# Fitting a nanobody to a helical site on a di-iron protein

The site on the iron-sulfur cluster repair di-iron protein from an unclassified Thalassospira poses a problem of mixed chemistry. A largely helical surface presents methionine, glycine, proline, alanine and phenylalanine beside arginines and glutamates, so a binder must cover nonpolar groups while accommodating nearby charges. All structures and binding outcomes here are computed, and none is measured.

Target sequence: MCADAQTVPVASDFLNRRVGELAASIPGATRVFRRHRINFCCAGERELIQAIEKRGLDAQVIVDELVALENVDDALPVAADTPTLITFILNRYHDTHRAELQELVLLARKVERVHANDENCPIGLSAILEELLIDLNDHMIKEETVLFPVMLNADAMVMGPIAQMRFEHENHGEYIHRLEAVTSHLSLPGGACNSWRALYDGVAKLIEDLVAHIYIENRVLFPRFER

Starting nanobody (VHH): QVQLQESGGGLVQAGGSLRLSCAASGRTSSISISGWFRQAPGKEREFVAAINSSGGSTNYADSVKGRFTISRDNAKNTVYLQMNSLKPEDTAVYYCAAFVRVGGGIYDDYWGQGTQVTVSS

Backbone model:
């Protein structure tokens, strides 16, 4: 029931914001949504209140958890000009994904070997991360070598290449679903070792970054060129 | 080279459904990607949905995911947009687009004239 949430002075419009936008712009929001089984990836333009009602959740609980996050007004650079936005995407997401995915593949292989007999072992996680590394790198190379240079230097129409990149973003969203499934929504078993905890923390960060990366391209950058 | 003709627009009550069609003629075998865009009064044009030539890849704007479905019939050179659970904010002129890959990641685009969709409350 959402009626009592209207008396909370710090609710501040979370309920009317979109789940995908919240997940992309508020550090830690994906952990809150995962904990409550709210689909924060690839969902439509669903407002938080709608997602809460669909799940039968207590709106005040969700709002309180979002308010408690460290920096709820740390926004993506949605107002930046196109050159600045592209530089941000390259440094914050493209370079970061390449470095972190390589490390996560190795860590996942270690955890899978060490804990192969544990019923909670995320068997197949390293394979999914390897597939994502290859596919995401190929995607980013197309953006870096073709799409972004055209956006920066030409008045040419880019709607076809953008449509292709949007197709590929759907595939990346599917990797997020697969990562969540193979790890049982990043549920650490009792007594998990430090490597297992570090792996799931790293995968959680990767998912959060990928959600934000897709959001800023799909909802901020690409629309500038589809008008 | 490629000509596109939209049909199926009209007036519908909120919660209703409508199916748009986009018939392509000319050099239709060269189309790599087909899509739908829309423009509401006083708003800028926005992306709605796209489908590749094989039908294996689709993409939707967040505002329409779960409600709209793009599909194609290659025998008829026609792309469809099935719009369910329509809302007043879906009111717009809907444009069909076709993108022809010309190499190096570059595409030529072709557009229909648009079809009006009006969703009453």

Numbering is sequential along each chain and follows no antibody scheme. Mutations always refer to the binder, and each round is compared with the current lead, initially the starting nanobody.

## 1. Y107->Q and D109->F

For the variant with Y107->Q and D109->F, predicted binding deteriorates sharply. In the lead's CDR3, Y107 rests on target G160 and P161, and D109 lies against target M157. The variant cannot be placed reliably on the target. Loss of aromatic cover over the glycine and proline is a possible cause, but the two mutations are not separated.

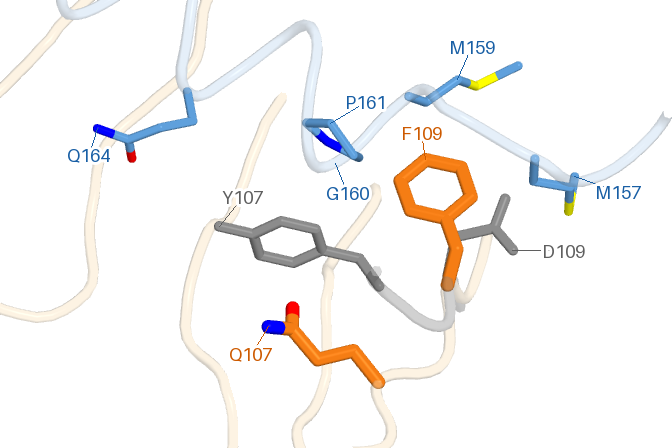
Y107->Q and D109->F overlaid on the lead's pose near target M157, G160 and P161, with old side chains gray, new ones orange and target residues blue. These views use one predicted model apiece and draw its polar contacts as dashes; the description keeps to bonds found in a majority of the models.

## 2. F99->Y and G104->R

The variant carrying F99->Y and G104->R has far lower predicted affinity than the current lead. In CDR3, F99 contacts target M159 and G160, while G104 only grazes target V146. No dependable complex emerges. Either a hydroxyl in a nonpolar contact or a bulky charge replacing a flexible glycine could be responsible.

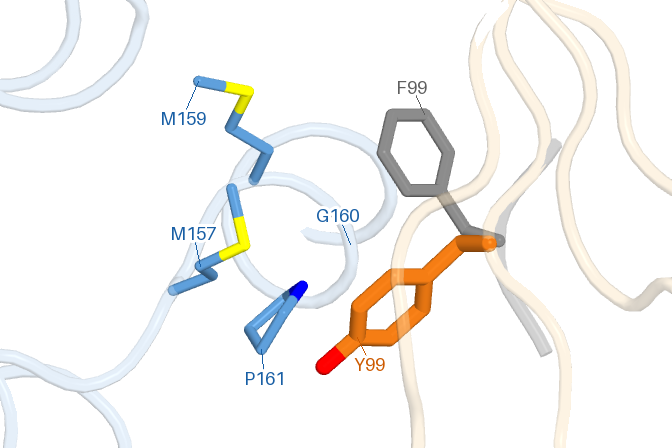
F99->Y overlaid on the lead's pose beside target M159 and G160.

## 3. I33->T

This round models I33->T, which appears to impair binding severely. I33, in CDR1, sits against target A163, Q164 and F167, and the variant's binding position is uncertain. Threonine keeps the branched shape but is shorter and polar, suggesting that this patch needs isoleucine's hydrocarbon bulk.

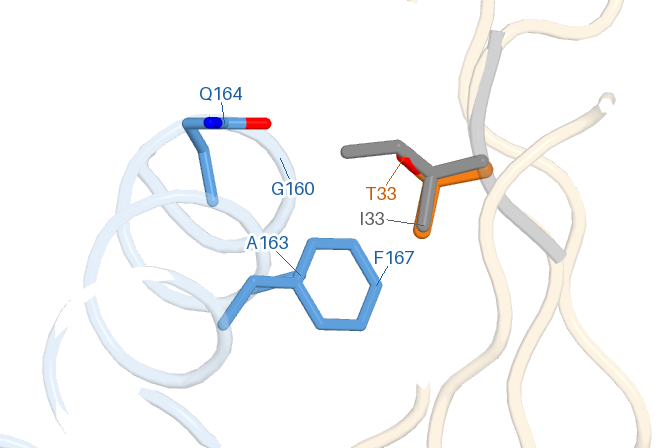
I33->T with target A163, Q164 and F167.

## 4. I51->Y and F99->L

Applied together, I51->Y and F99->L are predicted to be highly detrimental to binding. I51, in CDR2, only brushes target F167, whereas binder F99 lies directly on target M159 and G160. The variant has no trustworthy bound structure, and this round alone cannot assign the loss to either mutation.

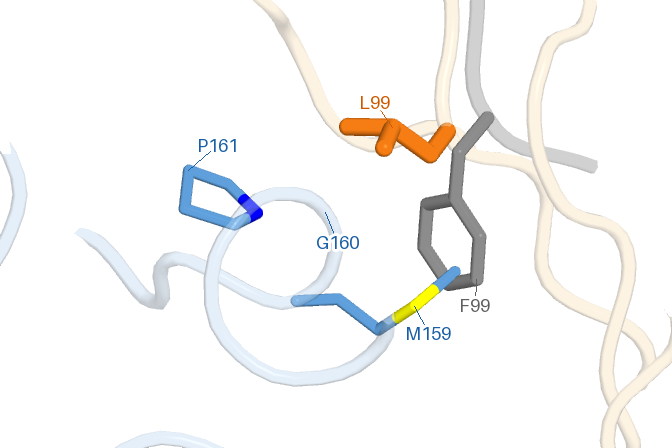
F99->L with target M159, G160 and P161.

## 5. F99->L

For F99->L alone, predicted binding again deteriorates sharply, with no reliable placement. This mutation is therefore enough for a loss like that of round 4, leaving the effect of I51->Y unknown. Leucine is hydrophobic, but its branched side chain probably cannot cover target M159 and G160 as a flat ring does.

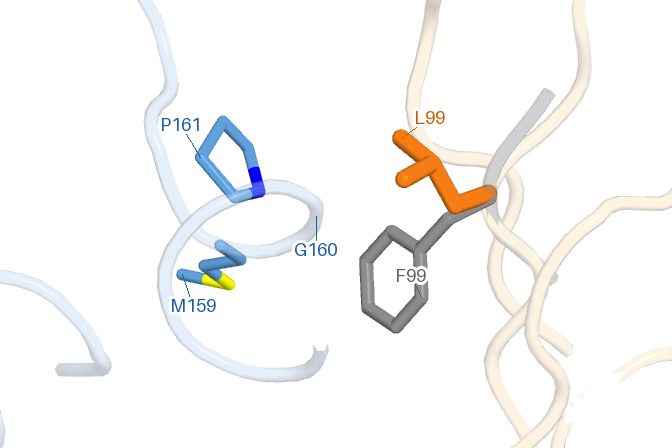
F99->L superimposed on the lead's pose near target M159, G160 and P161.

## 6. N52->F and G105->M

With N52->F and G105->M, computed affinity is far below that of the current lead. N52 in CDR2 contacts target F167, and G105 in CDR3 skims target V146 and P161. The variant's orientation is unresolved. The larger side chains may crowd the interface, or losing glycine may reshape the loop.

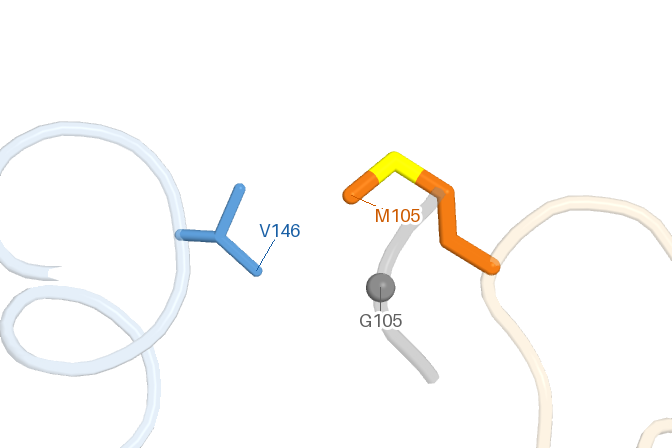
G105->M overlaid on the lead's pose near target V146.

## 7. F99->A

The mutation modeled here is F99->A, and it appears to impair binding greatly. Alanine removes the ring that covers target M159 and G160, and no credible complex results. Because glycine has no side chain, the binder probably has to supply the bulk that closes this part of the interface.

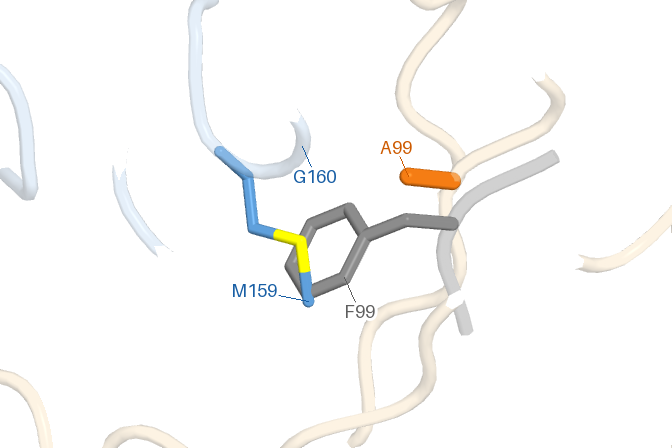
F99->A with target M159 and G160.

## 8. S57->R and Y107->W

Applied to this binder, S57->R and Y107->W are predicted to be strongly beneficial. In CDR2, R57 keeps serine's contact with target F167 and adds a salt bridge to target E174. In CDR3, W107 still covers target G160 and P161, and its larger ring system also reaches Q164. Either addition could contribute, and both mutations pass into the new lead.

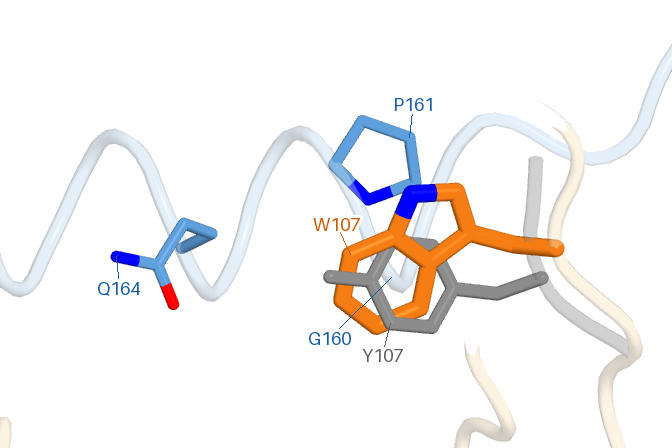
Y107->W with target G160, P161 and Q164.

## 9. F99->Y and D109->E

For the variant with F99->Y and D109->E, modeled binding deteriorates steeply. Binder F99 now contacts target A163 as well as M159 and G160, and tyrosine retains these partners. Binder E109 keeps target M157 and adds packing and a backbone hydrogen bond with M159. These contacts do not explain the loss, although burying the tyrosine hydroxyl could be costly.

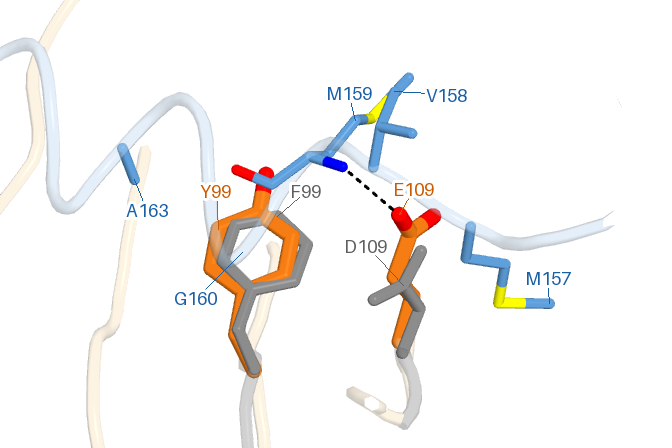
F99->Y and D109->E with target M157, M159, G160 and A163.

## 10. W107->Y

The reversion W107->Y has lower predicted affinity than the current lead. Tyrosine still covers target G160 and P161 but no longer reaches Q164, and binder F99 loses its contact with target A163. Since binder R57 remains, this round isolates a benefit from tryptophan, which may also help seat the neighboring phenylalanine.

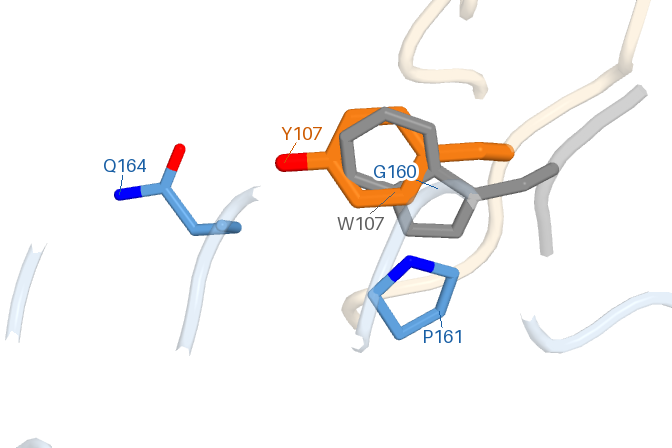
W107->Y with target G160, P161 and Q164.

## 11. D109->E

Modeled alone, D109->E appears to leave binding essentially unaffected, and it is not retained. The longer side chain keeps target M157, touches M159 and hydrogen bonds to that residue's backbone. The cost of ordering and desolvating glutamate may offset these gains. The result points to F99->Y as the likely source of the loss in round 9.

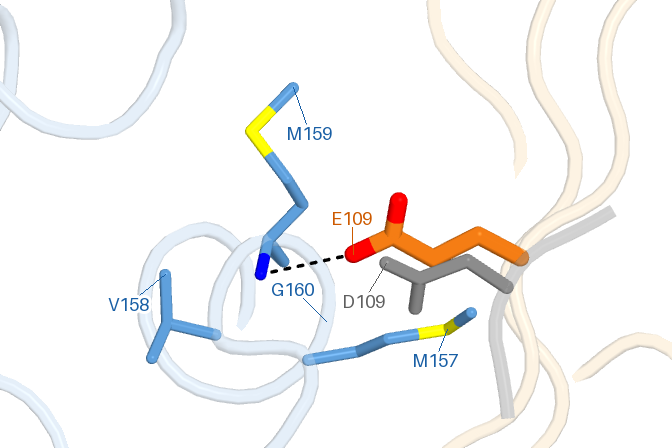
D109->E with target M157 and M159.

## 12. I33->W

In this binder, I33->W is predicted to be very detrimental to binding. Isoleucine fits against target A163, Q164 and F167, whereas the tryptophan variant has no well-defined placement. The indole is probably too large. Together with round 3, this suggests a need for a nonpolar side chain of moderate size.

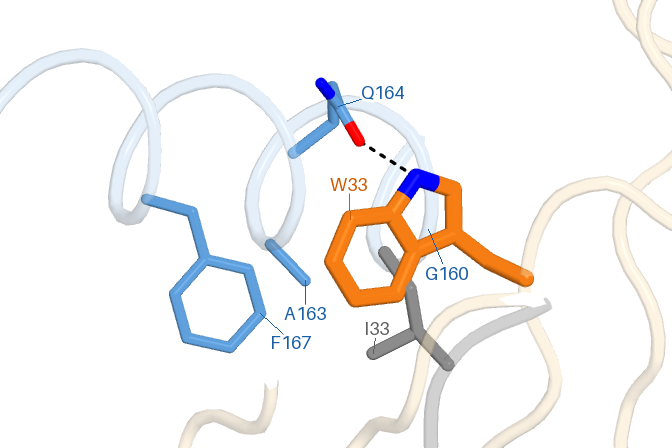
I33->W with target A163, Q164 and F167.

## 13. F99->M

For the F99->M variant, binding is expected to deteriorate. Methionine maintains contact with target M159 and G160 but loses A163. The penalty is milder than those seen earlier for leucine and alanine, although the lead has since changed. A flexible nonpolar chain seems to replace the ring only in part.

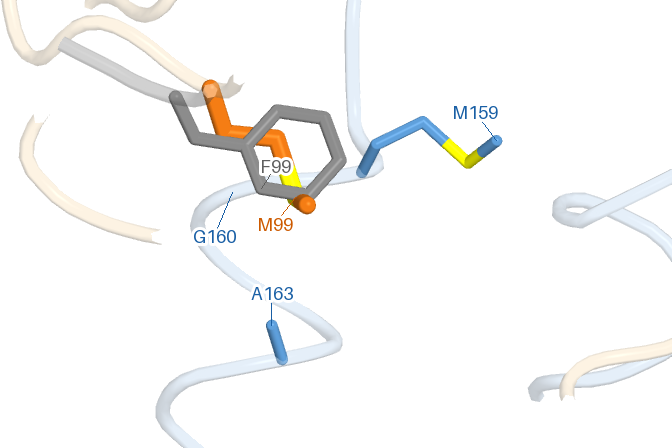
F99->M with target M159, G160 and A163.

## 14. A50->V

Variant A50->V has higher predicted affinity and becomes the current lead. At this CDR2 position, alanine touches target F167, while valine also reaches A163. The added methyl groups plausibly fill a small nonpolar gap, outweighing a lost contact between binder N59 and target F167.

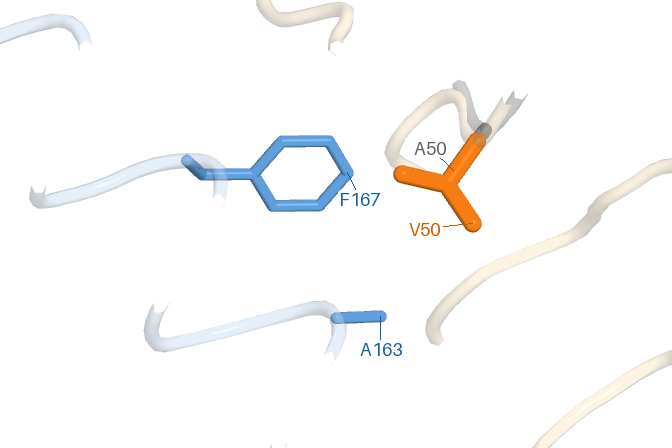
A50->V with target A163 and F167.

## 15. N59->S

This round models N59->S, which appears to enhance binding and is carried forward. In CDR2, N59 hydrogen bonds to target R166 and E170 and rests against R166. Serine gives up the bond to R166, keeps the one to E170 and lies against both residues. The shorter side chain may fit more easily, though the contacts alone do not establish why it is favored.

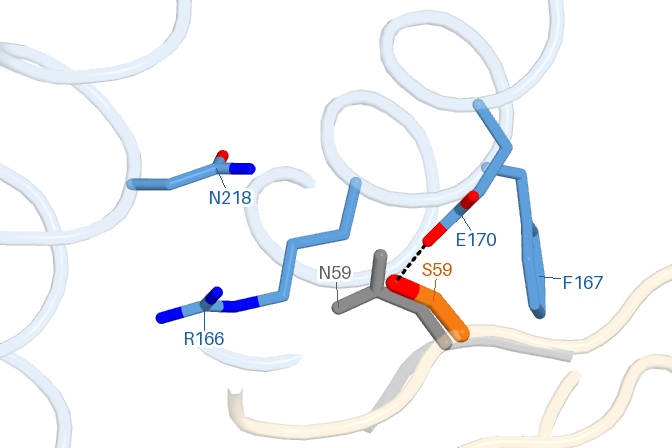
N59->S with target R166, F167 and E170.

## 16. N52->Y and F99->L

Applied to the current lead, N52->Y and F99->L are predicted to be severely detrimental. Binder N52 contacts target F167, and binder F99 covers target M159, G160 and A163. The variant yields no reliable complex. Round 5 suggests that leucine could account for the loss, so the effect of N52->Y remains open.

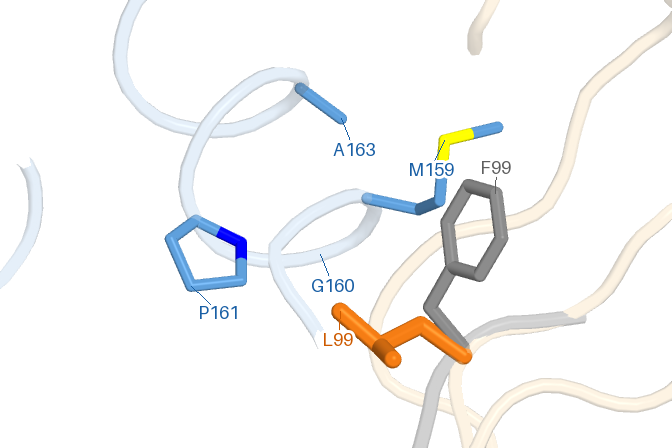
F99->L overlaid on the lead's pose near target M159, G160 and A163.

## The resulting design

The best design is the lead from round 15, which carries A50->V, S57->R, N59->S and Y107->W. It is predicted to bind far better than the starting nanobody, and its interface is modeled with confidence.

Final sequence: QVQLQESGGGLVQAGGSLRLSCAASGRTSSISISGWFRQAPGKEREFVAVINSSGGRTSYADSVKGRFTISRDNAKNTVYLQMNSLKPEDTAVYYCAAFVRVGGGIWDDYWGQGTQVTVSS

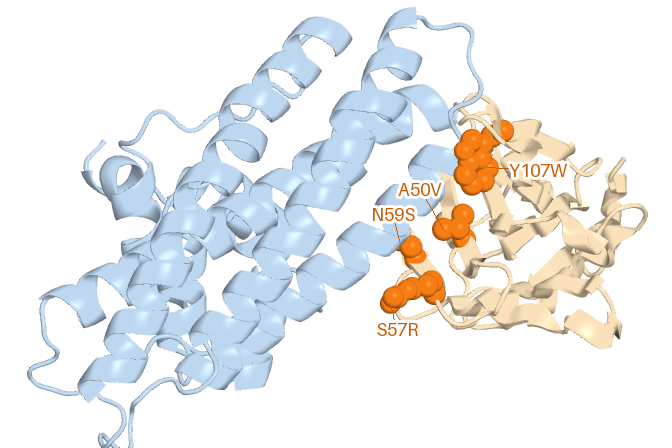
The final complex, with the target pale blue, the binder pale orange and side chains that differ from the start as orange spheres.

## What the target wants from a binder

The predictions favor close nonpolar coverage of the target from M159 to F167. In CDR3, this means phenylalanine at position 99 over target M159, G160 and A163, and tryptophan at 107 over target G160 and P161. Around target A163 and F167, they favor moderately sized aliphatic side chains, binder I33 and V50.

At the charged edge, they favor a small hydrogen-bonding residue, binder S59, facing target E170. Binder position 109 accepts either aspartate or glutamate. Binder R57 contacts target F167, but its own benefit is uncertain. Its salt bridge to target E174 is absent from the final model, as is the contact of binder W107 with target Q164, so neither interaction should be treated as a requirement.

The framework supplies further contacts that no mutation tests. Binder F37 and W111 cover target M159, binder F47 meets target R166 and E226, binder R45 hydrogen bonds to the target backbone at E226 and R227, and binder D62 forms a salt bridge with target R219.

The predictions disfavor alanine, leucine, methionine and probably tyrosine at binder position 99, and both threonine and tryptophan at 33. They also caution against adding hydrogen bonds for their own sake, since side-chain size and shape appear to matter more at this site.